The target is the flagellar protein FliT from Bacillaceae, a helical protein, and the sequence shown may be only one domain of it. The binder is a nanobody, a single antibody domain that reaches its target mainly through three loops, CDR1, CDR2 and CDR3. Everything below, structures and outcomes alike, is computed by a structure prediction model and not measured, so real binding remains unknown.

The site poses a mixed chemical problem. Along the target's helices, oily side chains such as M11, I51, L54, L58, L73, L76 and L87 lie among charged ones such as R47, E48, D55, K59 and E80. Beside them is a loop containing G62, N63, D64 and W65. A binder has to cover the oily patches without burying a charge that has no partner. Which side chains manage that, and where?

Target: MMKRIDALHQMHVITNQIARSLEGLKPSMDDNEQSDLDGINHIISRREETIKLLDEALKEEGNDWSPDEQHLLEQLSGLEETIQPKLSELYAAFSDQMRRLQQGKSAAGKYKAHSYTDGAFFDQRK

Starting binder: QVQLQESGGGLVQSGGSLRLSCAASRNLLLFKSLGWYRQAPGNQRELVASITGKGVTKYVDSVKGRFTISRDIAENTVYLQMNSLNPEDTAVYYCKGKFFLFYPRDGYWGKGTQVTVSS

Structure prediction before any mutation:
């Protein structure tokens, strides 16, 4: 079982990786290489797994964040505010690309409009 | 995913009390803030009360002294105790949470629970 502080450090590392990867993307999502988008998608999926580990650790380690943990959470919140616009755009692109990959080799380029106002969301990875 | 589910709404006479509950699917400590909003017919949704991760509360002036927001971290539940209700409190009440971590910019909303205060 991962300790709470270790999971927060992992979140910090992963979130910085997402931020740097997003900085490397071209402004239009259509102009980016598929492998770059897949890589970011993979990193985002690892964040979801780490959030589950945080939930489990909170059940076992108590109901209060330490001052150090609170500091990490504040840093994470700040990072999210800076990257959220681009992440929302990428999320829509991932949904469309997942559909294209499932259709494979000769897909007639249909896309799905993103719906984060689908909102009370399912954990649709995006 | 994060889900918020409200309960405890209903019909109550003026001067009465209700207690709303909002159950979260994630530990409340993962939220930067949690709060209650309400929307009366024809109006925009307005903040009623909020509580931060450190337990700091805020209230809109029209409910101060009558409403109390609280939370039970062990039960992953936020409460709104509403006393001395009047017909102007009639609205759909929504729970909202802003997560500390990577989630959509507007936070998470519950589906709402109706509160109706009769004369």
């Amino acid at each position: 079982m991962m300790k709470r502080i270790d999971a927060l450090h992992q979140m910090h590392v992963i979130t910085n990786q997402i931020a740097r990867s997003l900085e490397g993307l071209k402004p239009s999502m259509d102009d980016n290489e598929q492998s770059d988008l897949d890589g970011i998608n993979h990193i985002i999926s690892r964040r979801e797994e780490t959030i589950k580990l945080l939930d489990e650790a909170l059940k076992e380690e108590g109901n209060d964040w330490s001052p150090d943990e609170q500091h990490l959470l504040e840093q994470l919140s700040g990072l999210e505010e800076t990257i959220q616009p681009k992440l929302s755009e990428l999320y829509a692109a991932f949904s469309d690309q997942m559909r294209r990959l499932q259709q494979g080799k000769s897909a007639a380029g249909k896309y799905k409009a993103h719906s984060y106002t689908d909102g009370a969301f399912f954990d649709q990875r995006k | 995913q994060v889900q918020l589910q409200e309960s405890g709404g209903g019909l109550v006479q003026s001067g009465g009390s209700l207690r709303l509950s909002c159950a979260a699917s994630r530990n409340l400590l993962l939220f930067k803030s949690l709060g209650w909003y309400r929307q009366a017919p024809g109006n925009q949704r307005e903040l009623v009360a909020s509580i931060t991760g450190k337990g700091v509360t805020k209230y809109v002036d029209s409910v101060k002294g009558r409403f109390t927001i609280s939370r039970d971290i062990a039960e992953n539940t936020v409460y709104l105790q509403m006393n001395s209700l009047n017909p102007e409190d009639t609205a759909v009440y929504y729970c909202k949470g802003k997560f500390f971590l990577f989630y959509p910019r507007d936070g998470y909303w519950g589906k709402g629970t109706q509160v109706t205060v009769s004369s």

Numbering runs straight along each chain. The starting binder is the first working design, and the model finds no placement for it on the target that can be trusted. Early steps can therefore be ranked, but hardly explained by contacts.

**Step 1: Y to R at position 103**

Does changing Y to R at position 103, in CDR3, reduce the binder's affinity for the target?

Yes, predicted affinity seems to decrease. The change swaps a large aromatic ring for a long, positively charged chain. Neither version has a dependable placement, so no contact can be blamed. The working design keeps Y103.

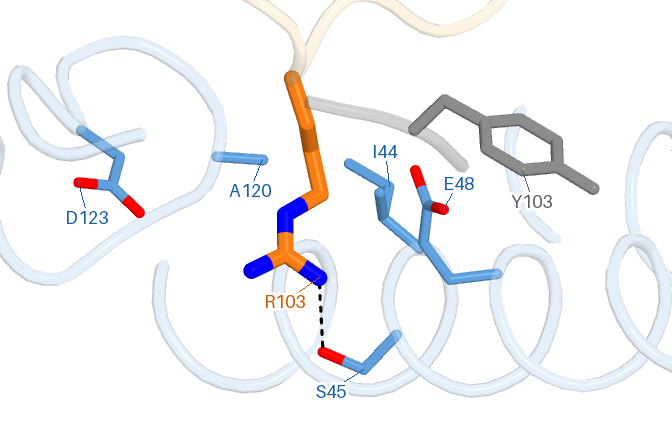
Close-up of Y to R at position 103, with the old side chain gray, the new one orange and target residues I44, S45, E48, A120 and D123 blue; the old binder is laid onto the new pose. Each close-up shows one of several predicted models, with close polar atoms joined by dashes; the description keeps to bonds found in a majority of the models.

**Step 2: N to E at position 27**

Is N to E at position 27 a neutral change as far as binding goes?

No, it is predicted to be detrimental. Position 27 is in CDR1, and the change replaces a small, neutral polar side chain with a negatively charged one. The target has many acidic residues, but without a trusted pose it would be a guess to say that E27 meets one. N27 stays.

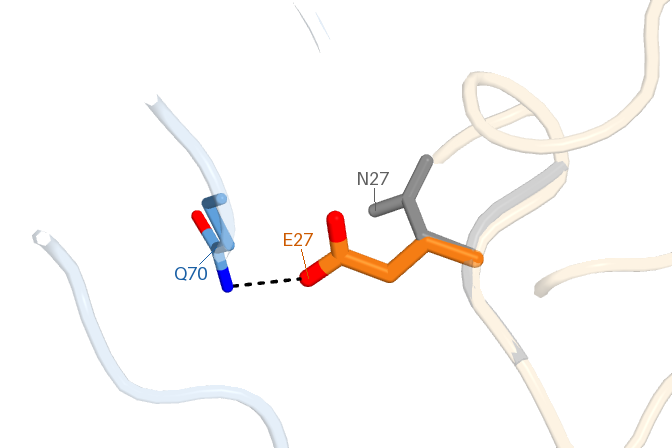
Close-up of N to E at position 27, with target residue Q70 drawn and the old binder laid onto the new pose.

**Step 3: N to H at position 27**

Can you tell me, please, whether binding to the target gets worse or better with H in place of N at position 27?

Worse, most likely, according to the model. Histidine is larger than asparagine and carries a ring that can both hydrogen-bond and pack. Here, though, no reliable contacts show what it does, so the result stands without an explanation. N27 remains in the working design.

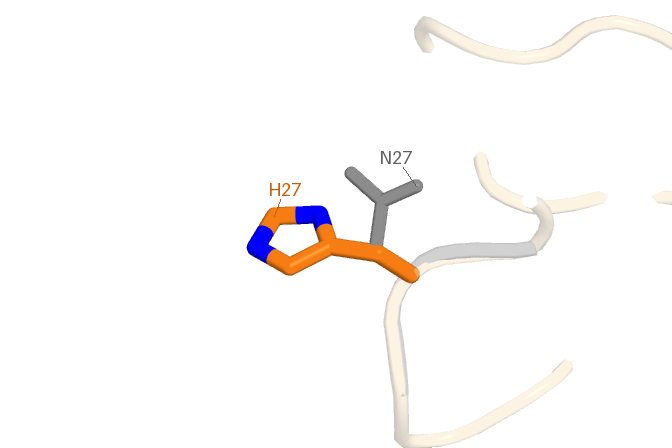
Close-up of N to H at position 27, with the old binder laid onto the new pose; no target residue is close enough to be drawn.

**Step 4: L to Q at position 29**

How does L to Q at position 29 change affinity for the target?

It probably leaves predicted affinity about where it was. This CDR1 change trades an oily side chain for a polar one of similar size. That would normally matter in a buried spot, but the model gives no dependable picture of whether position 29 is buried. With no gain to carry forward, L29 stays.

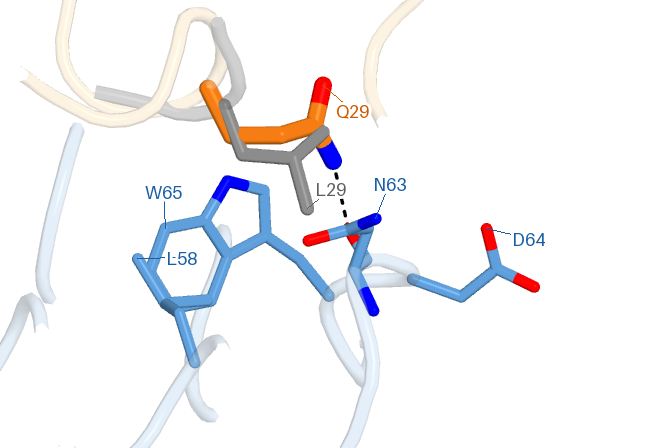
Close-up of L to Q at position 29, with target residues L58, N63, D64 and W65 drawn.

**Step 5: N to F at position 27**

Does N to F at position 27 reduce the binder's affinity for the target?

Yes, predicted affinity seems to decrease. The new side chain is big, aromatic and oily, quite unlike the E and H tried here before, yet it also ranks below N. Three different chemistries have now lost at this position, and with no trusted pose the contacts do not say why. N27 is kept.

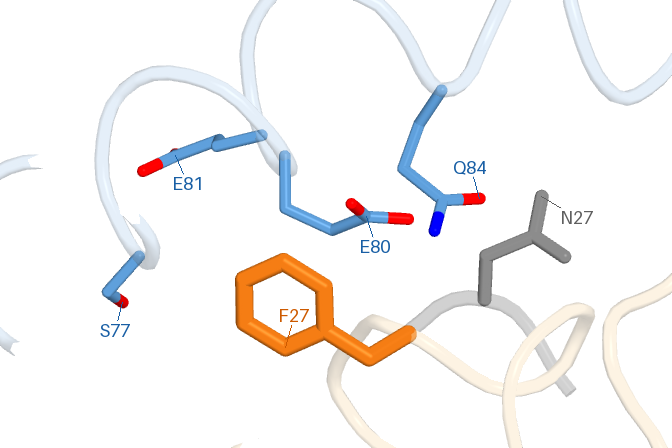
Close-up of N to F at position 27, with target residues S77, E80, E81 and Q84 drawn and the old binder laid onto the new pose.

**Step 6: L to Q at position 101**

Is L to Q at position 101 a neutral change as far as binding goes?

No, the prediction calls it detrimental. Position 101 is in CDR3, and the change removes an oily side chain in favor of a polar one. The loss hints that this position prefers a greasy group, but only tentatively, since neither version is placed with confidence. L101 stays.

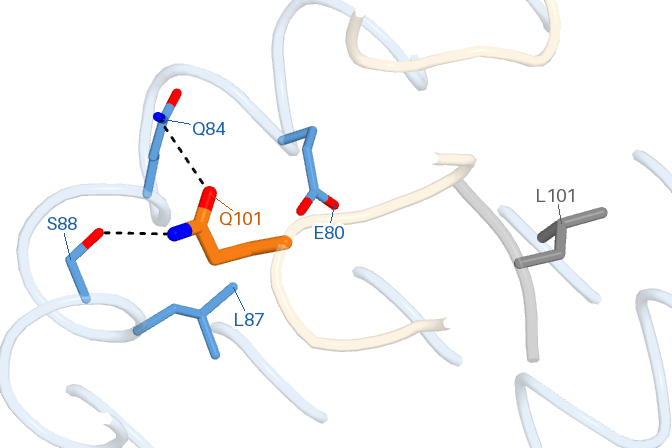
Close-up of L to Q at position 101, with target residues E80, Q84, L87 and S88 drawn and the old binder laid onto the new pose.

**Step 7: N to K at position 27**

Can you tell me, please, whether binding to the target gets worse or better with K in place of N at position 27?

Worse, most likely, by the model's estimate. Lysine brings a long chain with a positive charge, which might be expected to suit an acidic target. That expectation is not borne out here, and no reliable contact shows where the charge goes. The working design is still the starting binder, with N27.

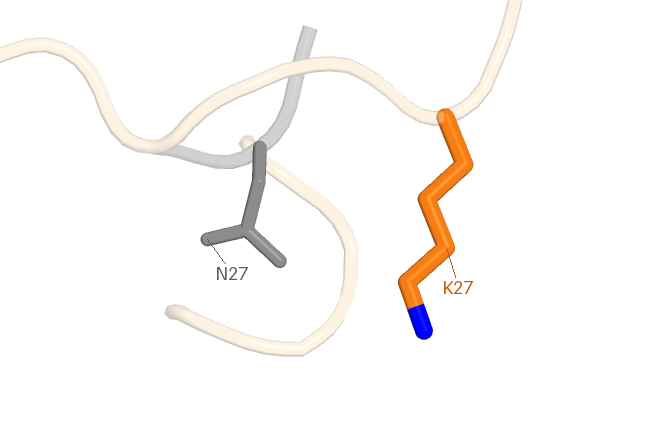
Close-up of N to K at position 27, with the old binder laid onto the new pose; no target residue is close enough to be drawn.

**Step 8: L to F at position 101**

How does L to F at position 101 change affinity for the target?

It probably raises it, in the model's ranking. L101 had no dependable contacts, whereas F101 is placed against M11, I51, L54 and L76 of the target, all of them oily. A likely reason is that the larger aromatic side chain fills this greasy patch better than leucine does. F101 is carried forward, and the working design now has contacts to reason from.

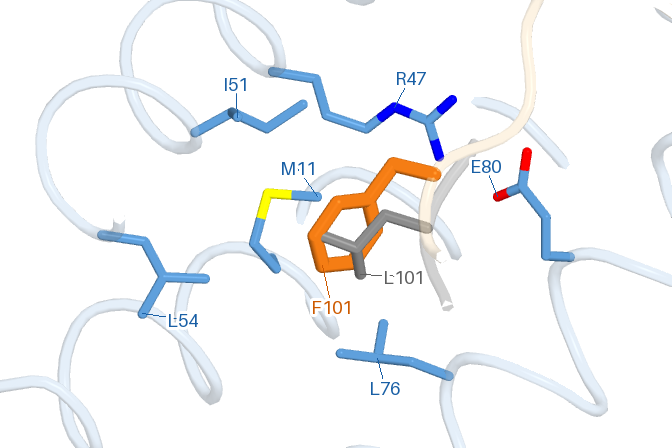
Close-up of L to F at position 101, with target residues M11, R47, I51, L54, L76 and E80 drawn.

**Step 9: F to L at position 100**

Does F to L at position 100 reduce the binder's affinity for the target?

No, predicted affinity seems to increase. That may surprise, because the direct contacts shrink: F100 packs against L73 and S77, while L100 only grazes L73 and E80. Elsewhere in CDR3, P104 now rests against Y91. Perhaps the smaller side chain lets the loop settle better, but the contacts do not prove it. L100 joins F101 in the working design.

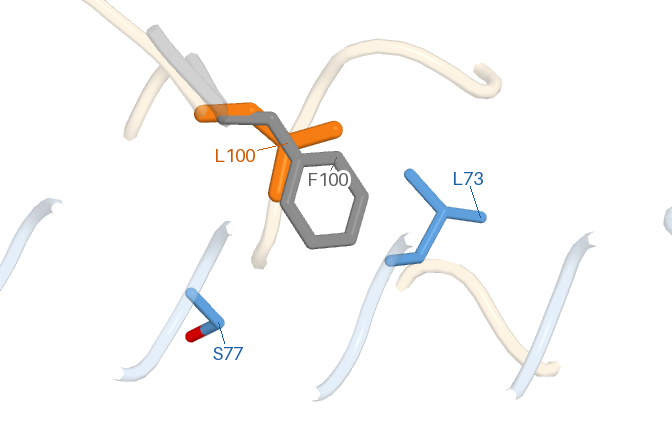
Close-up of F to L at position 100, with target residues L73 and S77 drawn.

**Step 10: P to L at position 104**

Is P to L at position 104 a neutral change as far as binding goes?

No, it is predicted to be detrimental. P104, in CDR3, packs against Y91 of the target. L104 finds oily neighbors of its own, L87 and F121, but two contacts disappear elsewhere: the salt bridge between the binder's K54 and the target's E74, and the packing of F102 on Y91. The new contacts apparently do not repay those losses. P104 stays.

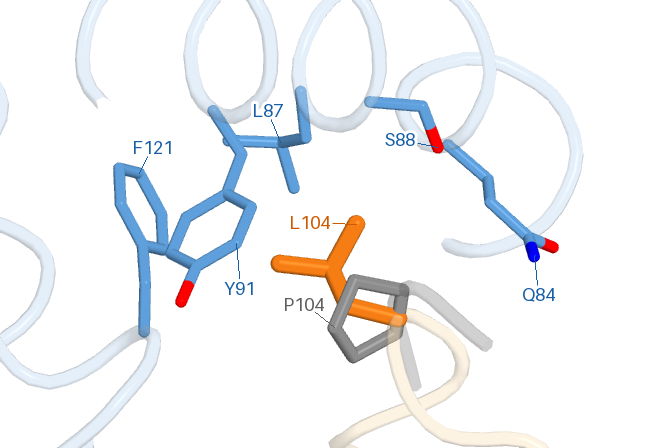
Close-up of P to L at position 104, with target residues Q84, L87, S88, Y91 and F121 drawn.

**Step 11: D to G at position 106**

Can you tell me, please, whether binding to the target gets worse or better with G in place of D at position 106?

Most likely neither, the model suggests. D106 lies in CDR3 but has no steady contact with the target, and neither does G106, so removing its charged side chain costs nothing direct. Two contacts made by other residues drop out, L29 with D64 and P104 with Y91, without a clear effect on the ranking. D106 is retained.

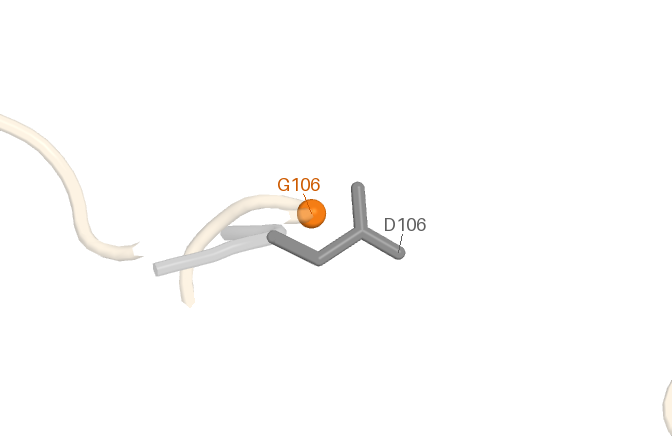
Close-up of D to G at position 106; no target residue is close enough to be drawn.

**Step 12: F to D at position 102**

How does F to D at position 102 change affinity for the target?

It probably lowers predicted affinity. F102, in CDR3, packs against L87 and Y91, and its backbone hydrogen-bonds to E80. D102 keeps only a faint touch on E80. Y103 picks up packing on L87, but that does not rescue the design. The likely reason is that a small, charged side chain cannot replace an aromatic one against an oily surface, and E80 carries the same negative charge. F102 stays.

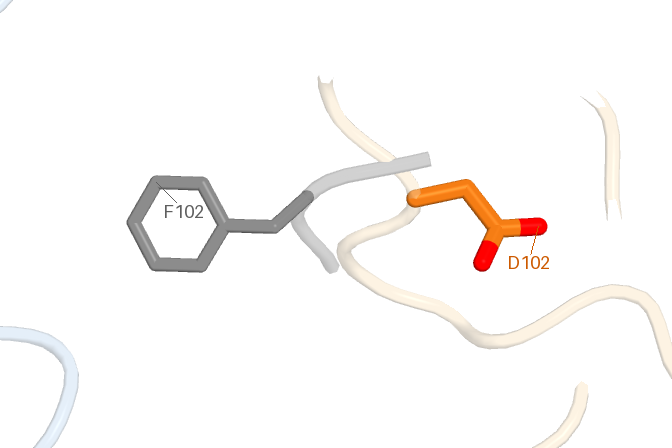
Close-up of F to D at position 102, with the old binder laid onto the new pose; no target residue is close enough to be drawn.

**Step 13: F to Y at position 101**

Does F to Y at position 101 reduce the binder's affinity for the target?

Yes, predicted affinity seems to decrease, and by a large margin. F101 packs against M11, I51 and L76. Tyrosine differs only by an added hydroxyl group, yet with Y101 the model no longer finds a placement it can trust. The polar hydroxyl may be poorly tolerated in such an oily pocket, which would agree with the loss seen for Q here. F101 stays.

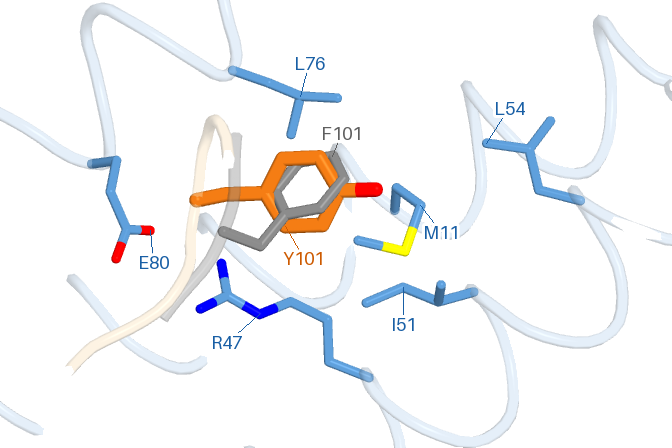
Close-up of F to Y at position 101, with target residues M11, R47, I51, L54, L76 and E80 drawn.

**Step 14: L to I at position 100**

Is L to I at position 100 a neutral change as far as binding goes?

No, the model rates it detrimental. The two side chains are equally oily and differ only in where they branch. I100 actually packs more firmly on L73 than L100 does, but the hydrogen bond between the binder's K32 and the target's S77 is lost. That loss may contribute; the contacts at position 100 itself do not explain the result. L100 stays.

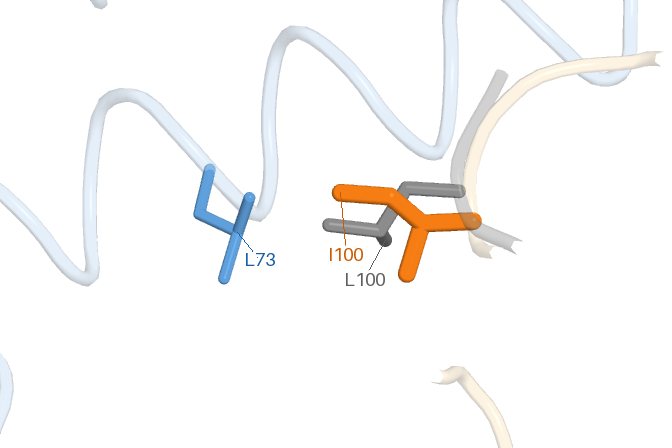
Close-up of L to I at position 100, with target residue L73 drawn.

**Step 15: L to Y at position 29**

Can you tell me, please, whether binding to the target gets worse or better with Y in place of L at position 29?

Worse, most likely, in the model's view. L29 nestles among L58, N63, D64 and W65, while Y29 keeps only W65. The whole pose shifts: K32, L100 and F101 gain contacts, but N27 loses its backbone hydrogen bond to D55, and L30 lets go of L58 and W65. The bulkier, more polar ring seems to fit this spot less well than leucine. L29 stays.

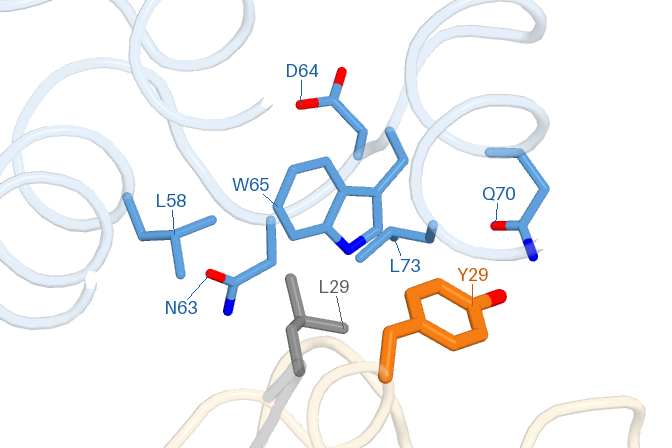
Close-up of L to Y at position 29, with target residues L58, N63, D64, W65, Q70 and L73 drawn.

**Step 16: N to H at position 27**

How does N to H at position 27 change affinity for the target, now that positions 100 and 101 are different?

It probably raises it this time, by the model's ranking. N27 packs on L58 and hydrogen-bonds to D55 through its backbone. H27 keeps both contacts, packs on G62 as well, and its side chain adds hydrogen bonds to the backbone of L58 and G62. The pose shifts, and salt bridges from K32 to E81 and from K54 to E74 are lost, but the new contacts plausibly outweigh them. The same change ranked worse in the starting binder, so its value appears to depend on the surrounding sequence. H27 is carried forward.

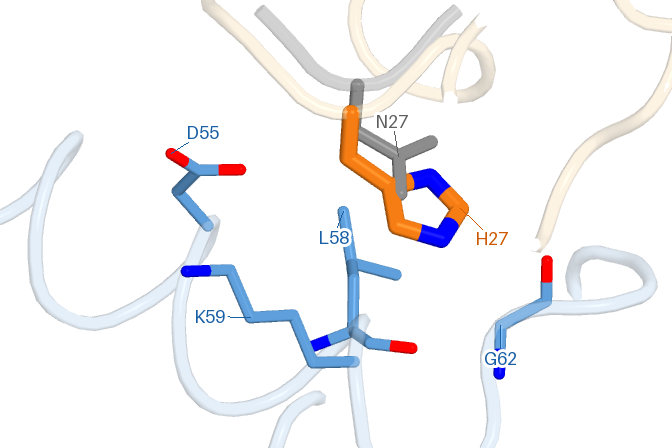
Close-up of N to H at position 27, with target residues D55, L58, K59 and G62 drawn.

**Step 17: F to D at position 102**

Does F to D at position 102 reduce the binder's affinity for the target in this new setting?

Yes, predicted affinity seems to decrease, and sharply. F102 now packs on Q84, L87 and S88, with backbone hydrogen bonds to R47 and E80. D102 merely brushes E80 and Q84. The pose shifts, and contacts from R26 to D55, F101 to E80 and Y103 to E48 go too. As before, an acidic side chain seems a poor stand-in for an aromatic one here. F102 stays.

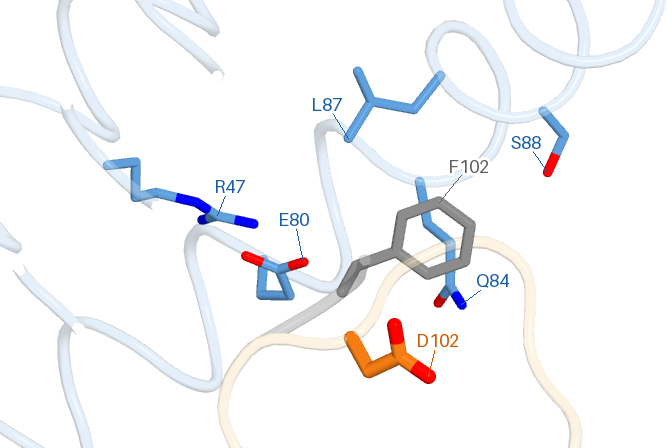
Close-up of F to D at position 102, with target residues R47, E80, Q84, L87 and S88 drawn.

**What this target wants from a binder**

The best design overall is the one from step 16, which carries H27, L100 and F101. It ranks far above the starting binder, and its predicted interface is held with moderate confidence.

Final binder: QVQLQESGGGLVQSGGSLRLSCAASRHLLLFKSLGWYRQAPGNQRELVASITGKGVTKYVDSVKGRFTISRDIAENTVYLQMNSLNPEDTAVYYCKGKFLFFYPRDGYWGKGTQVTVSS

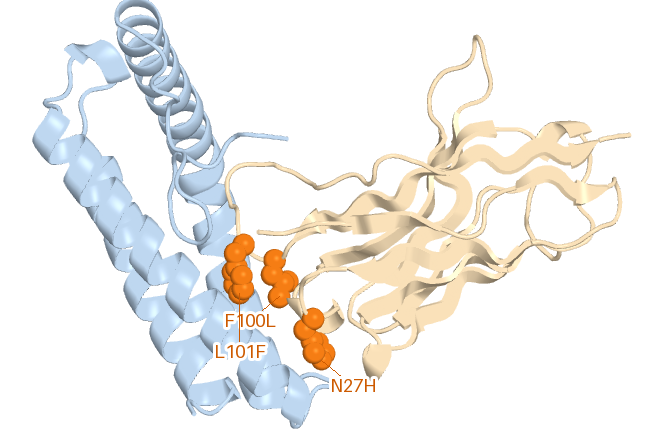
The whole final complex, with the target pale blue, the binder pale orange and the side chains that differ from the start shown as orange spheres.

The predictions favor an oily core in CDR3. Position 101 wants phenylalanine, set against M11, I51 and L54: leucine ranks lower, and the more polar Q and Y both lose. Position 102 also wants its phenylalanine, near L87, and an acid there fails in two settings. Position 100 favors leucine over both F and I, though its contacts do not say why. Proline is preferred to leucine at 104, beside Y91.

CDR1 covers the neighboring stretch of the target. Position 29 suits leucine, placed among L58, G62, N63, D64 and W65. Tyrosine ranks worse there, while Q came out level, but only before any pose could be trusted. Position 27 favors histidine, which can pack and hydrogen-bond at once, though only alongside L100 and F101; E, F and K were tried only in the starting binder and might behave differently now. In the final model R26 forms a salt bridge with D55, a sensible pairing of opposite charges that no step tests.

What to avoid, then, is polar or acidic side chains where the CDR3 phenylalanines meet the oily helices, and the assumption that more contact at one position means a better design. Position 106, which does not touch the target, looks tolerant of change. Finally, a change that loses in one setting may deserve a second try once its neighbors have changed.